Scientist: The target is a polymerase beta nucleotidyltransferase domain-containing protein from the Parcubacteria group: MVDIKNVKPQIEKLAKRYNLALLVLFGSQATGLTHKESDVDVAYYSHGKLDFNHEILLNADLTGIFRNDKVSLINLKTASPLIAKEIVSKGVVLHTDDNFLFSQLYARVLRMYEEASPIFELRRQYLDYKIAKYRHV

The starting nanobody, numbered sequentially along its chain, is: EVQLVESGGGLVQTGDSLRLSCAASGSTFSDYAMAWFRQAPGKQRELVARVSSNGYPGYADFAKVRFTISRDTAKQTVYLQMSSLRPEDTAVYYCAVSVSSETYWGQGTQVTVSS

Modelled complex:
């Protein structure tokens, strides 16, 4: 289990260094269903563009903060609607520039999904299936 | 501005060791992760090793056994110790740092490993 209070000062410095608007812990570390060698799943939302090389260095600093080689990093700007919805609804916020950023992001993802054409409706049904399946895994 | 200067490259034989250095200039690099990349002729740039601001290392699979990354915060320098060098390690080696969504690169140092 990540000790959020212990890492908070380092996370705030990291968010400034990498120009991050949002950093969210999700997956098993956020739910407390962890084992000793569980991955640390982290999602981010950056103010600017963040290329692949920059993301590698962000990941490096996160492994240093969490003392864990197994940090999975997801860019919320490119995450699938299914993953984005899970992150914003079940994640634990490590850093945010805007206290309402979670609710703003969640509302936007949900609106896009619910206002979808027939193709988006089929995608919503598929996402509901995956969400239900993912919750039992 | 951020400036990175690589050094320590050269021509060596298969099985030799070599230590690369990356000196950073400008303010306060002790707070940033740094990495070594390499680019062989006609190939894409690839990660070799990375080190967090607090010294936690990570390696590409090909480097895990033979290479060691480290940093000296007081000197604002990152090192890549390479051992058991092979001809396929021949490349220009670059160090990199990311500051405020921008990645800064050094000029590179050539490593050439002969048979």
């Amino acid at each position: 289990m990540v000790d959020i209070k212990n890492v908070k000062p380092q996370i705030e410095k990291l968010a400034k260094r990498y120009n991050l608007a949002l950093l969210v812990l999700f997956g098993s570390q956020a739910t407390g269903l962890t084992h000793k060698e569980s991955d640390v799943d982290v999602a981010y939302y950056s103010h600017g563009k963040l290329d692949f090389n920059h993301e590698i260095l962000l990941n490096a600093d996160l492994t240093g903060i969490f003392r864990n080689d197994k940090v999975s990093l997801i860019n919320l700007k490119t995450a699938s609607p299914l993953i984005a919805k899970e992150i914003v609804s079940k994640g634990v916020v490590l850093h945010t520039d805007d206290n309402f950023l979670f609710s703003q992001l969640y509302a936007r993802v949900l609106r896009m999904y619910e206002e979808a054409s027939p193709i988006f409706e089929l995608r919503r049904q598929y996402l509901d299936y995956k969400i239900a399946k993912y919750r039992h895994v | 501005e951020v400036q990175l200067v690589e050094s320590g490259g050269g021509l060596v034989q298969t099985g030799d060791s070599l230590r690369l250095s990356c000196a950073a200039s400008g303010s306060t690099f002790s707070d940033y992760a740094m990495a070594w990349f390499r680019q062989a002729p006609g190939k894409q740039r690839e990660l070799v090793a990375r080190v967090s601001s607090n010294g936690y290392p990570g390696y590409a699979d090909f480097a895990k056994v033979r290479f060691t990354i480290s940093r000296d915060t007081a000197k604002q320098t990152v090192y890549l110790q390479m051992s058991s060098l092979r001809p396929e390690d021949t490349a220009v080696y670059y160090c990199a740092v990311s500051v405020s969504s921008e990645t800064y690169w050094g000029q590179g140092t050539q490593v050439t490993v002969s048979s």

Where do they meet?

Colleague: At the target's helical residues R17 and N53 to G64, and its R67–D69 loop. Structures and binding outcomes here are all computed, not measured. Each variant is compared with the template, the best design so far.

Scientist: Take Y56H with S98Q. In the binder, CDR2's Y56 lies against target T63, G64 and R67–D69, while CDR3's S98 hydrogen-bonds to target H54 and touches L57. Does predicted binding go down?

Colleague: Yes, sharply, with no reliable placement on the target. Histidine's smaller ring may cover that loop poorly, but either edit could be responsible.

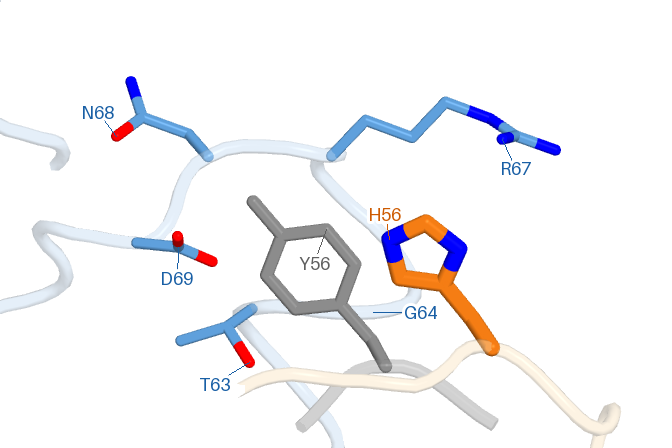
Y56H near target T63, G64 and R67–D69, with the old side chain gray, the new one orange and target residues blue. Here and below, any dashes link polar atoms that lie close in one sampled model; some don't hold up in repeat predictions, and the text doesn't count them.

Scientist: Binder R50 hydrogen-bonds to target N59 and touches A60. What does R50L, with Y56L at the loop contact, do to the modelled complex?

Colleague: Weakens it greatly, leaving its arrangement uncertain. Leucine offers neither arginine's hydrogen bonding nor tyrosine's flat face, and both may matter.

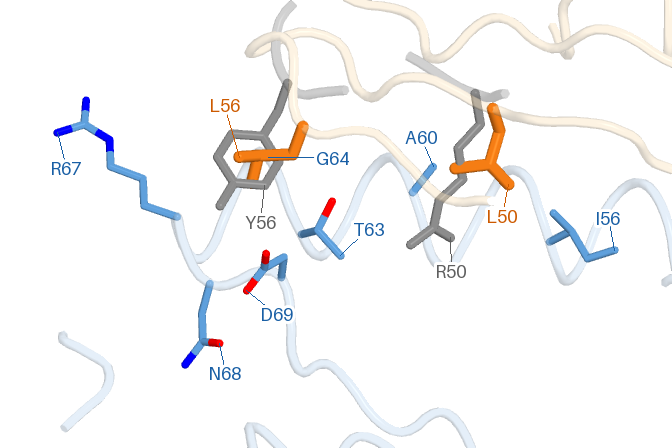
R50L and Y56L near target A60, T63 and R67–D69.

Scientist: CDR1's A33 touches target L57, and its backbone bonds to D61. Should I prioritize A33R with S98K, which replaces the serine beside target H54?

Colleague: No, predicted binding falls steeply, and no dependable pose emerges. Two long, positive side chains may be hard to accommodate around L57.

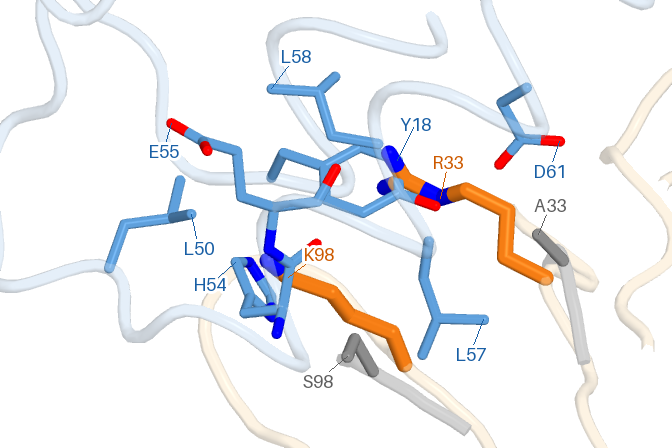
A33R and S98K overlaid on the template's pose, near target H54, L57 and D61.

Scientist: CDR2's S53 hydrogen-bonds to target R17 and D61, as S98 does to H54. With S53R and S98I, does predicted binding drop?

Colleague: Yes, a long way, and the docking becomes uncertain. Both hydroxyls disappear, and the new arginine might repel target R17.

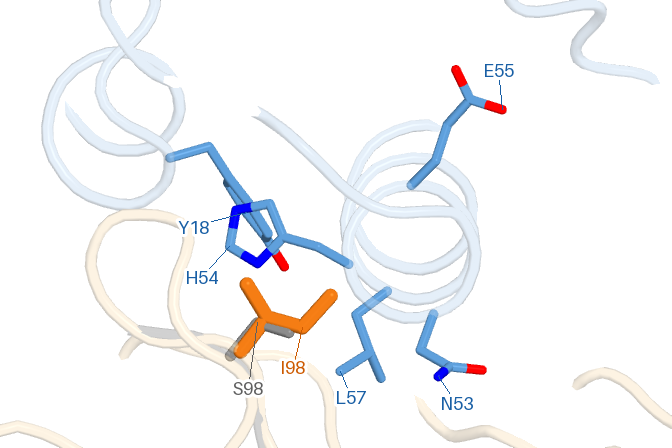
S98I overlaid on the template's pose, near target Y18, H54 and L57.

Scientist: What do A33V, beside target L57, and Y56W, at the R67–D69 loop, do to the complex?

Colleague: They greatly weaken it in the prediction, with no trustworthy pose. Both add bulk, so crowding is plausible at either spot.

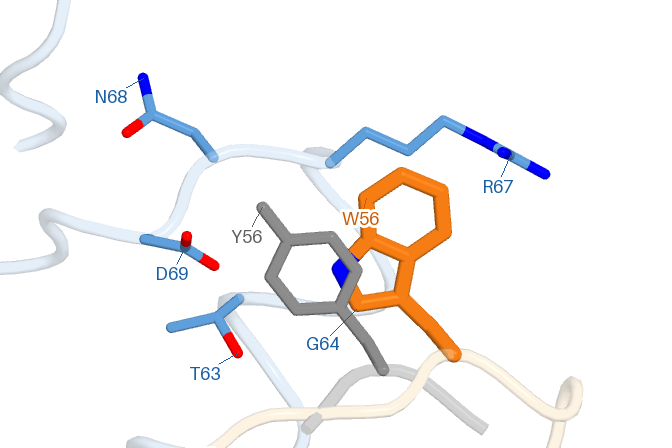
Y56W near target T63, G64 and R67–D69.

Scientist: A33 and S98 both touch target L57. Is A33N with S98H worth prioritizing?

Colleague: No, expected binding falls heavily, and the binder's position is unresolved. Asparagine may fit poorly where alanine sat, but this pair cannot tell us about histidine alone.

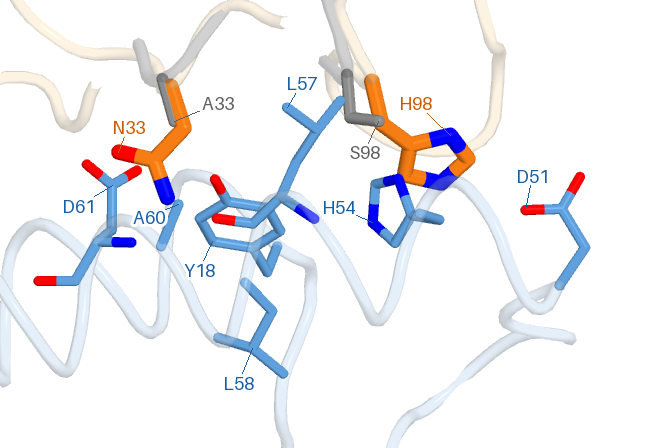
A33N and S98H overlaid on the template's pose, near target H54, L57 and D61.

Scientist: Binder S98 bonds to target H54, as does the backbone of CDR3's S101. Do S98A and S101Q lower predicted binding?

Colleague: No, it rises, and this becomes the template. A98 touches target Y18 and L57, and its backbone bonds to R17. Q101 keeps the H54 bond, adds a backbone-to-backbone bond with R17, touches Y18 and hydrogen-bonds to N19. Together they seem to anchor CDR3 along R17–N19.

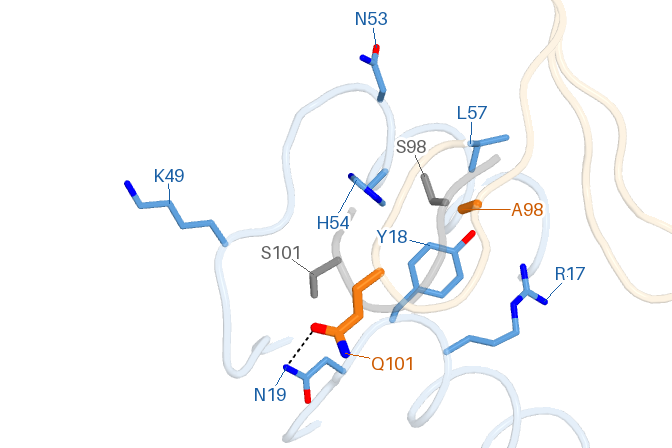
S98A and S101Q near target R17, Y18, N19, H54 and L57.

Scientist: Binder Y56 now rests against target T63 and R67–D69. What does Y56Q alone do to the complex?

Colleague: Its predicted strength drops sharply, and no clear pose remains. This edit stands alone, so the tyrosine matters, probably because a flexible amide cannot replace a broad, rigid ring.

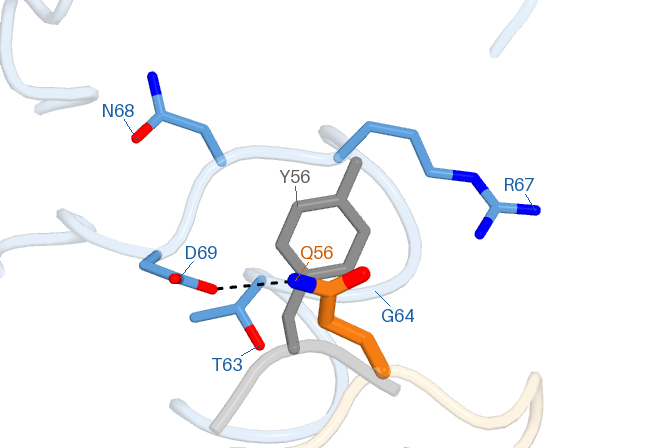
Y56Q near target T63, G64 and R67–D69.

Scientist: CDR1's D31 only grazes target R17 and D61. Should I prioritize D31G with Y56L, at the loop contact?

Colleague: No, predicted binding is far weaker, with no reliable docking. Losing the ring is the likelier cause, though glycine could also loosen CDR1.

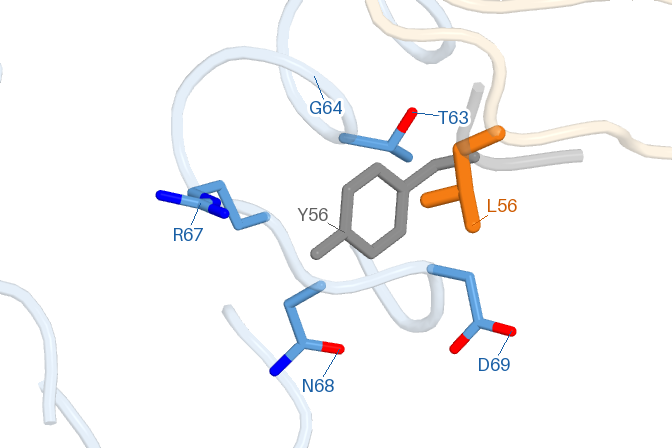
Y56L near target T63, G64 and R67–D69.

Scientist: CDR1's T28 has no consistent target contact, while A98 meets target R17, Y18 and L57. Does predicted binding fall with T28D and A98H?

Colleague: No, it goes up, and both edits enter the template. H98 keeps those contacts, touches target H54 and hydrogen-bonds to R17's backbone. Binder Q101 gains a bond to target K16's backbone, while binder N54 loses hold of target G64. D28 still makes no lasting contact, so histidine filling the space between Y18 and L57 is the likelier contributor. Its earlier poor showing may reflect A33N or the different template.

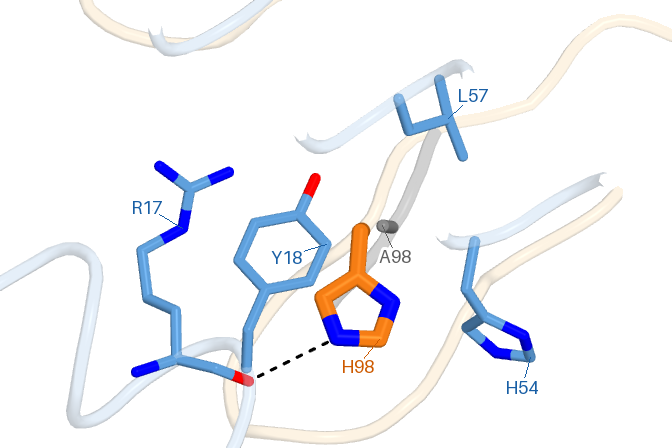
A98H near target R17, Y18, H54 and L57.

Scientist: CDR3's A96 just brushes target L57, and Q101 bonds to the K16 and R17 backbones and touches N19. What do A96V and Q101L do to the complex?

Colleague: They weaken it severely in the prediction, leaving the pose in doubt. Leucine lacks glutamine's hydrogen-bonding amide, and valine might crowd the base of CDR3.

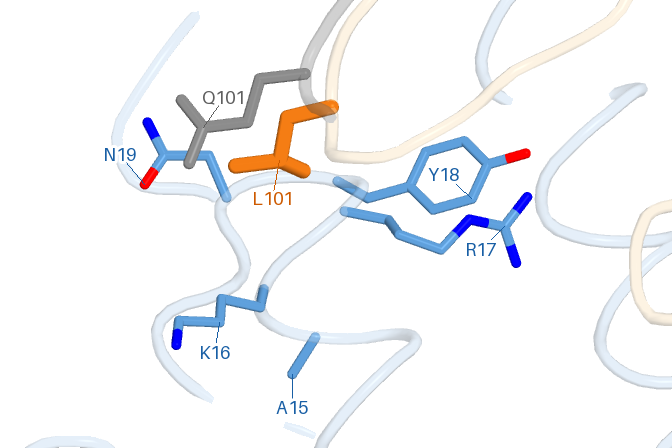
Q101L overlaid on the template's pose, near target K16, R17 and N19.

Scientist: Y56 now also hydrogen-bonds to target R67's backbone, and CDR3's S100 skims R17. Should I prioritize Y56F with S100W?

Colleague: There is no particular reason to: predicted binding is about level, so the template stays. F56 loses that bond but still covers T63 and R67–D69, and W100 lies against target K13, K16 and R17. The ring seems more important than its hydroxyl, though the edits could offset each other.

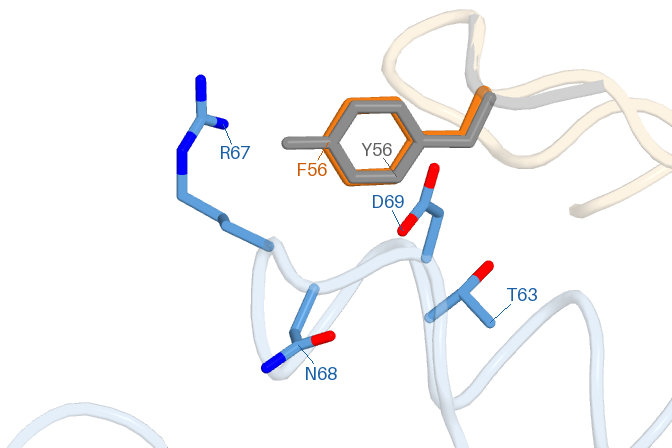
Y56F near target T63 and R67–D69.

Scientist: CDR1's M34 hardly reaches target L57, and R50 now just rests against A60. Do M34Y and R50N reduce predicted binding?

Colleague: Yes, greatly. Yet Y34 still grazes L57 and N50 still meets A60, so the contacts don't explain it. Position 34 usually points into a nanobody's core, where tyrosine might disturb the fold.

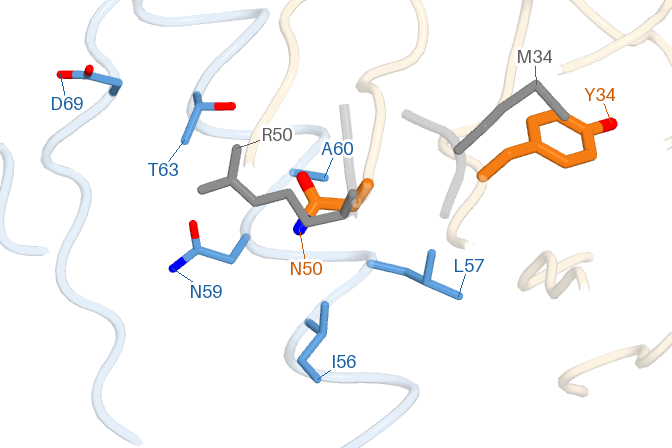
M34Y and R50N near target L57, N59 and A60.

Scientist: A33 now sits against target A60 and D61, keeping its backbone bond, and A96 brushes L57. What do A33T and A96R do to the modelled complex?

Colleague: Weaken it greatly, with no convincing placement. Both replace alanines facing the target helix, perhaps where room is short.

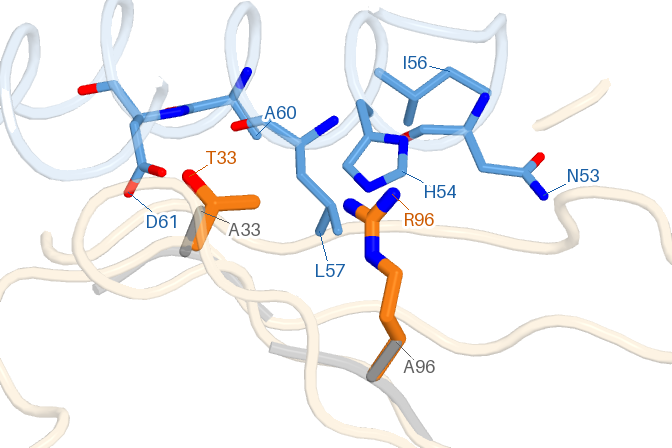
A33T and A96R overlaid on the template's pose, near target L57, A60 and D61.

Scientist: CDR3's T103 hydrogen-bonds to target H54. Should I prioritize T103I?

Colleague: Yes, predicted binding rises, making this the template. I103 gives up the bond but nestles against target N53, H54 and L57, and binder H98 gains contact with R17. This single edit earns the credit, probably because covering the partly nonpolar helix face is worth more than one polar bond.

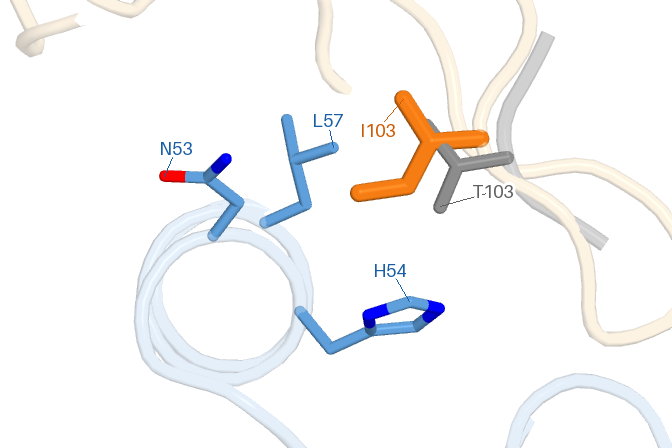
T103I near target N53, H54 and L57.

Scientist: A33 meets target A60 and D61, while Q101 pairs backbones with R17 and touches N19. Does predicted binding decline with A33Y and Q101G?

Colleague: Yes, steeply, and the binder has no well-defined position. Tyrosine may clash with the helix, while glycine removes the side chain at N19 and may loosen CDR3.

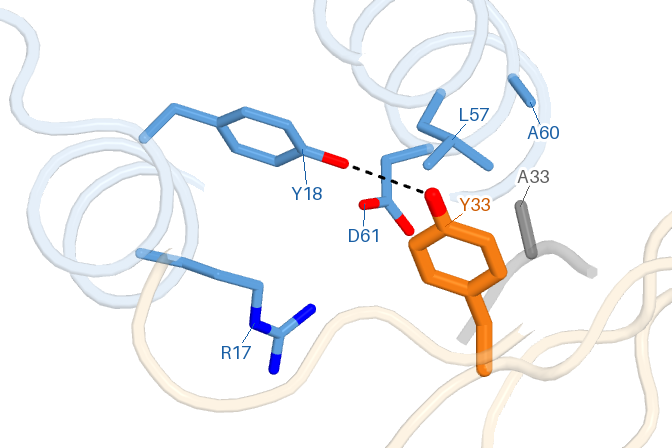
A33Y near target L57, A60 and D61.

Scientist: Which design comes out best overall?

Colleague: The one carrying T28D, S98H, S101Q and T103I. It is predicted to bind far better than the start, with a confidently modelled interface: EVQLVESGGGLVQTGDSLRLSCAASGSDFSDYAMAWFRQAPGKQRELVARVSSNGYPGYADFAKVRFTISRDTAKQTVYLQMSSLRPEDTAVYYCAVHVSQEIYWGQGTQVTVSS

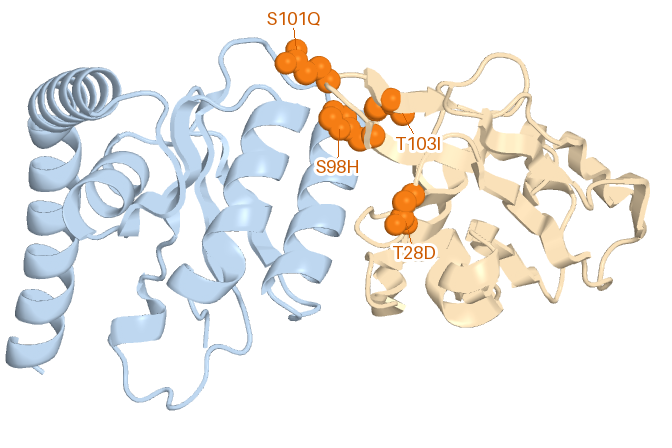
The final complex, with the target pale blue, the binder pale orange and side chains that differ from the start as orange spheres.

Scientist: So what does this target want from a binder?

Colleague: The predictions favor a CDR3 that holds target R17–N19 and the nearby helix together. That means histidine at binder position 98 against R17, Y18 and L57, glutamine at 101 beside N19, and nonpolar isoleucine at 103 over N53, H54 and L57. They also favor tyrosine at 56 against target T63 and R67–D69, with phenylalanine apparently tolerated. Binder Y32, F37, L47, R50 and S52 supply supporting contacts.

They suggest keeping alanine at 33, close to target A60 and D61, and avoiding larger residues there or at 96. Dropping the six-membered ring at 56 is also disfavored, as are replacing R50 and putting leucine or glycine at 101. Apart from Y56Q, those cautions rest on paired edits, so the blame for any one is uncertain.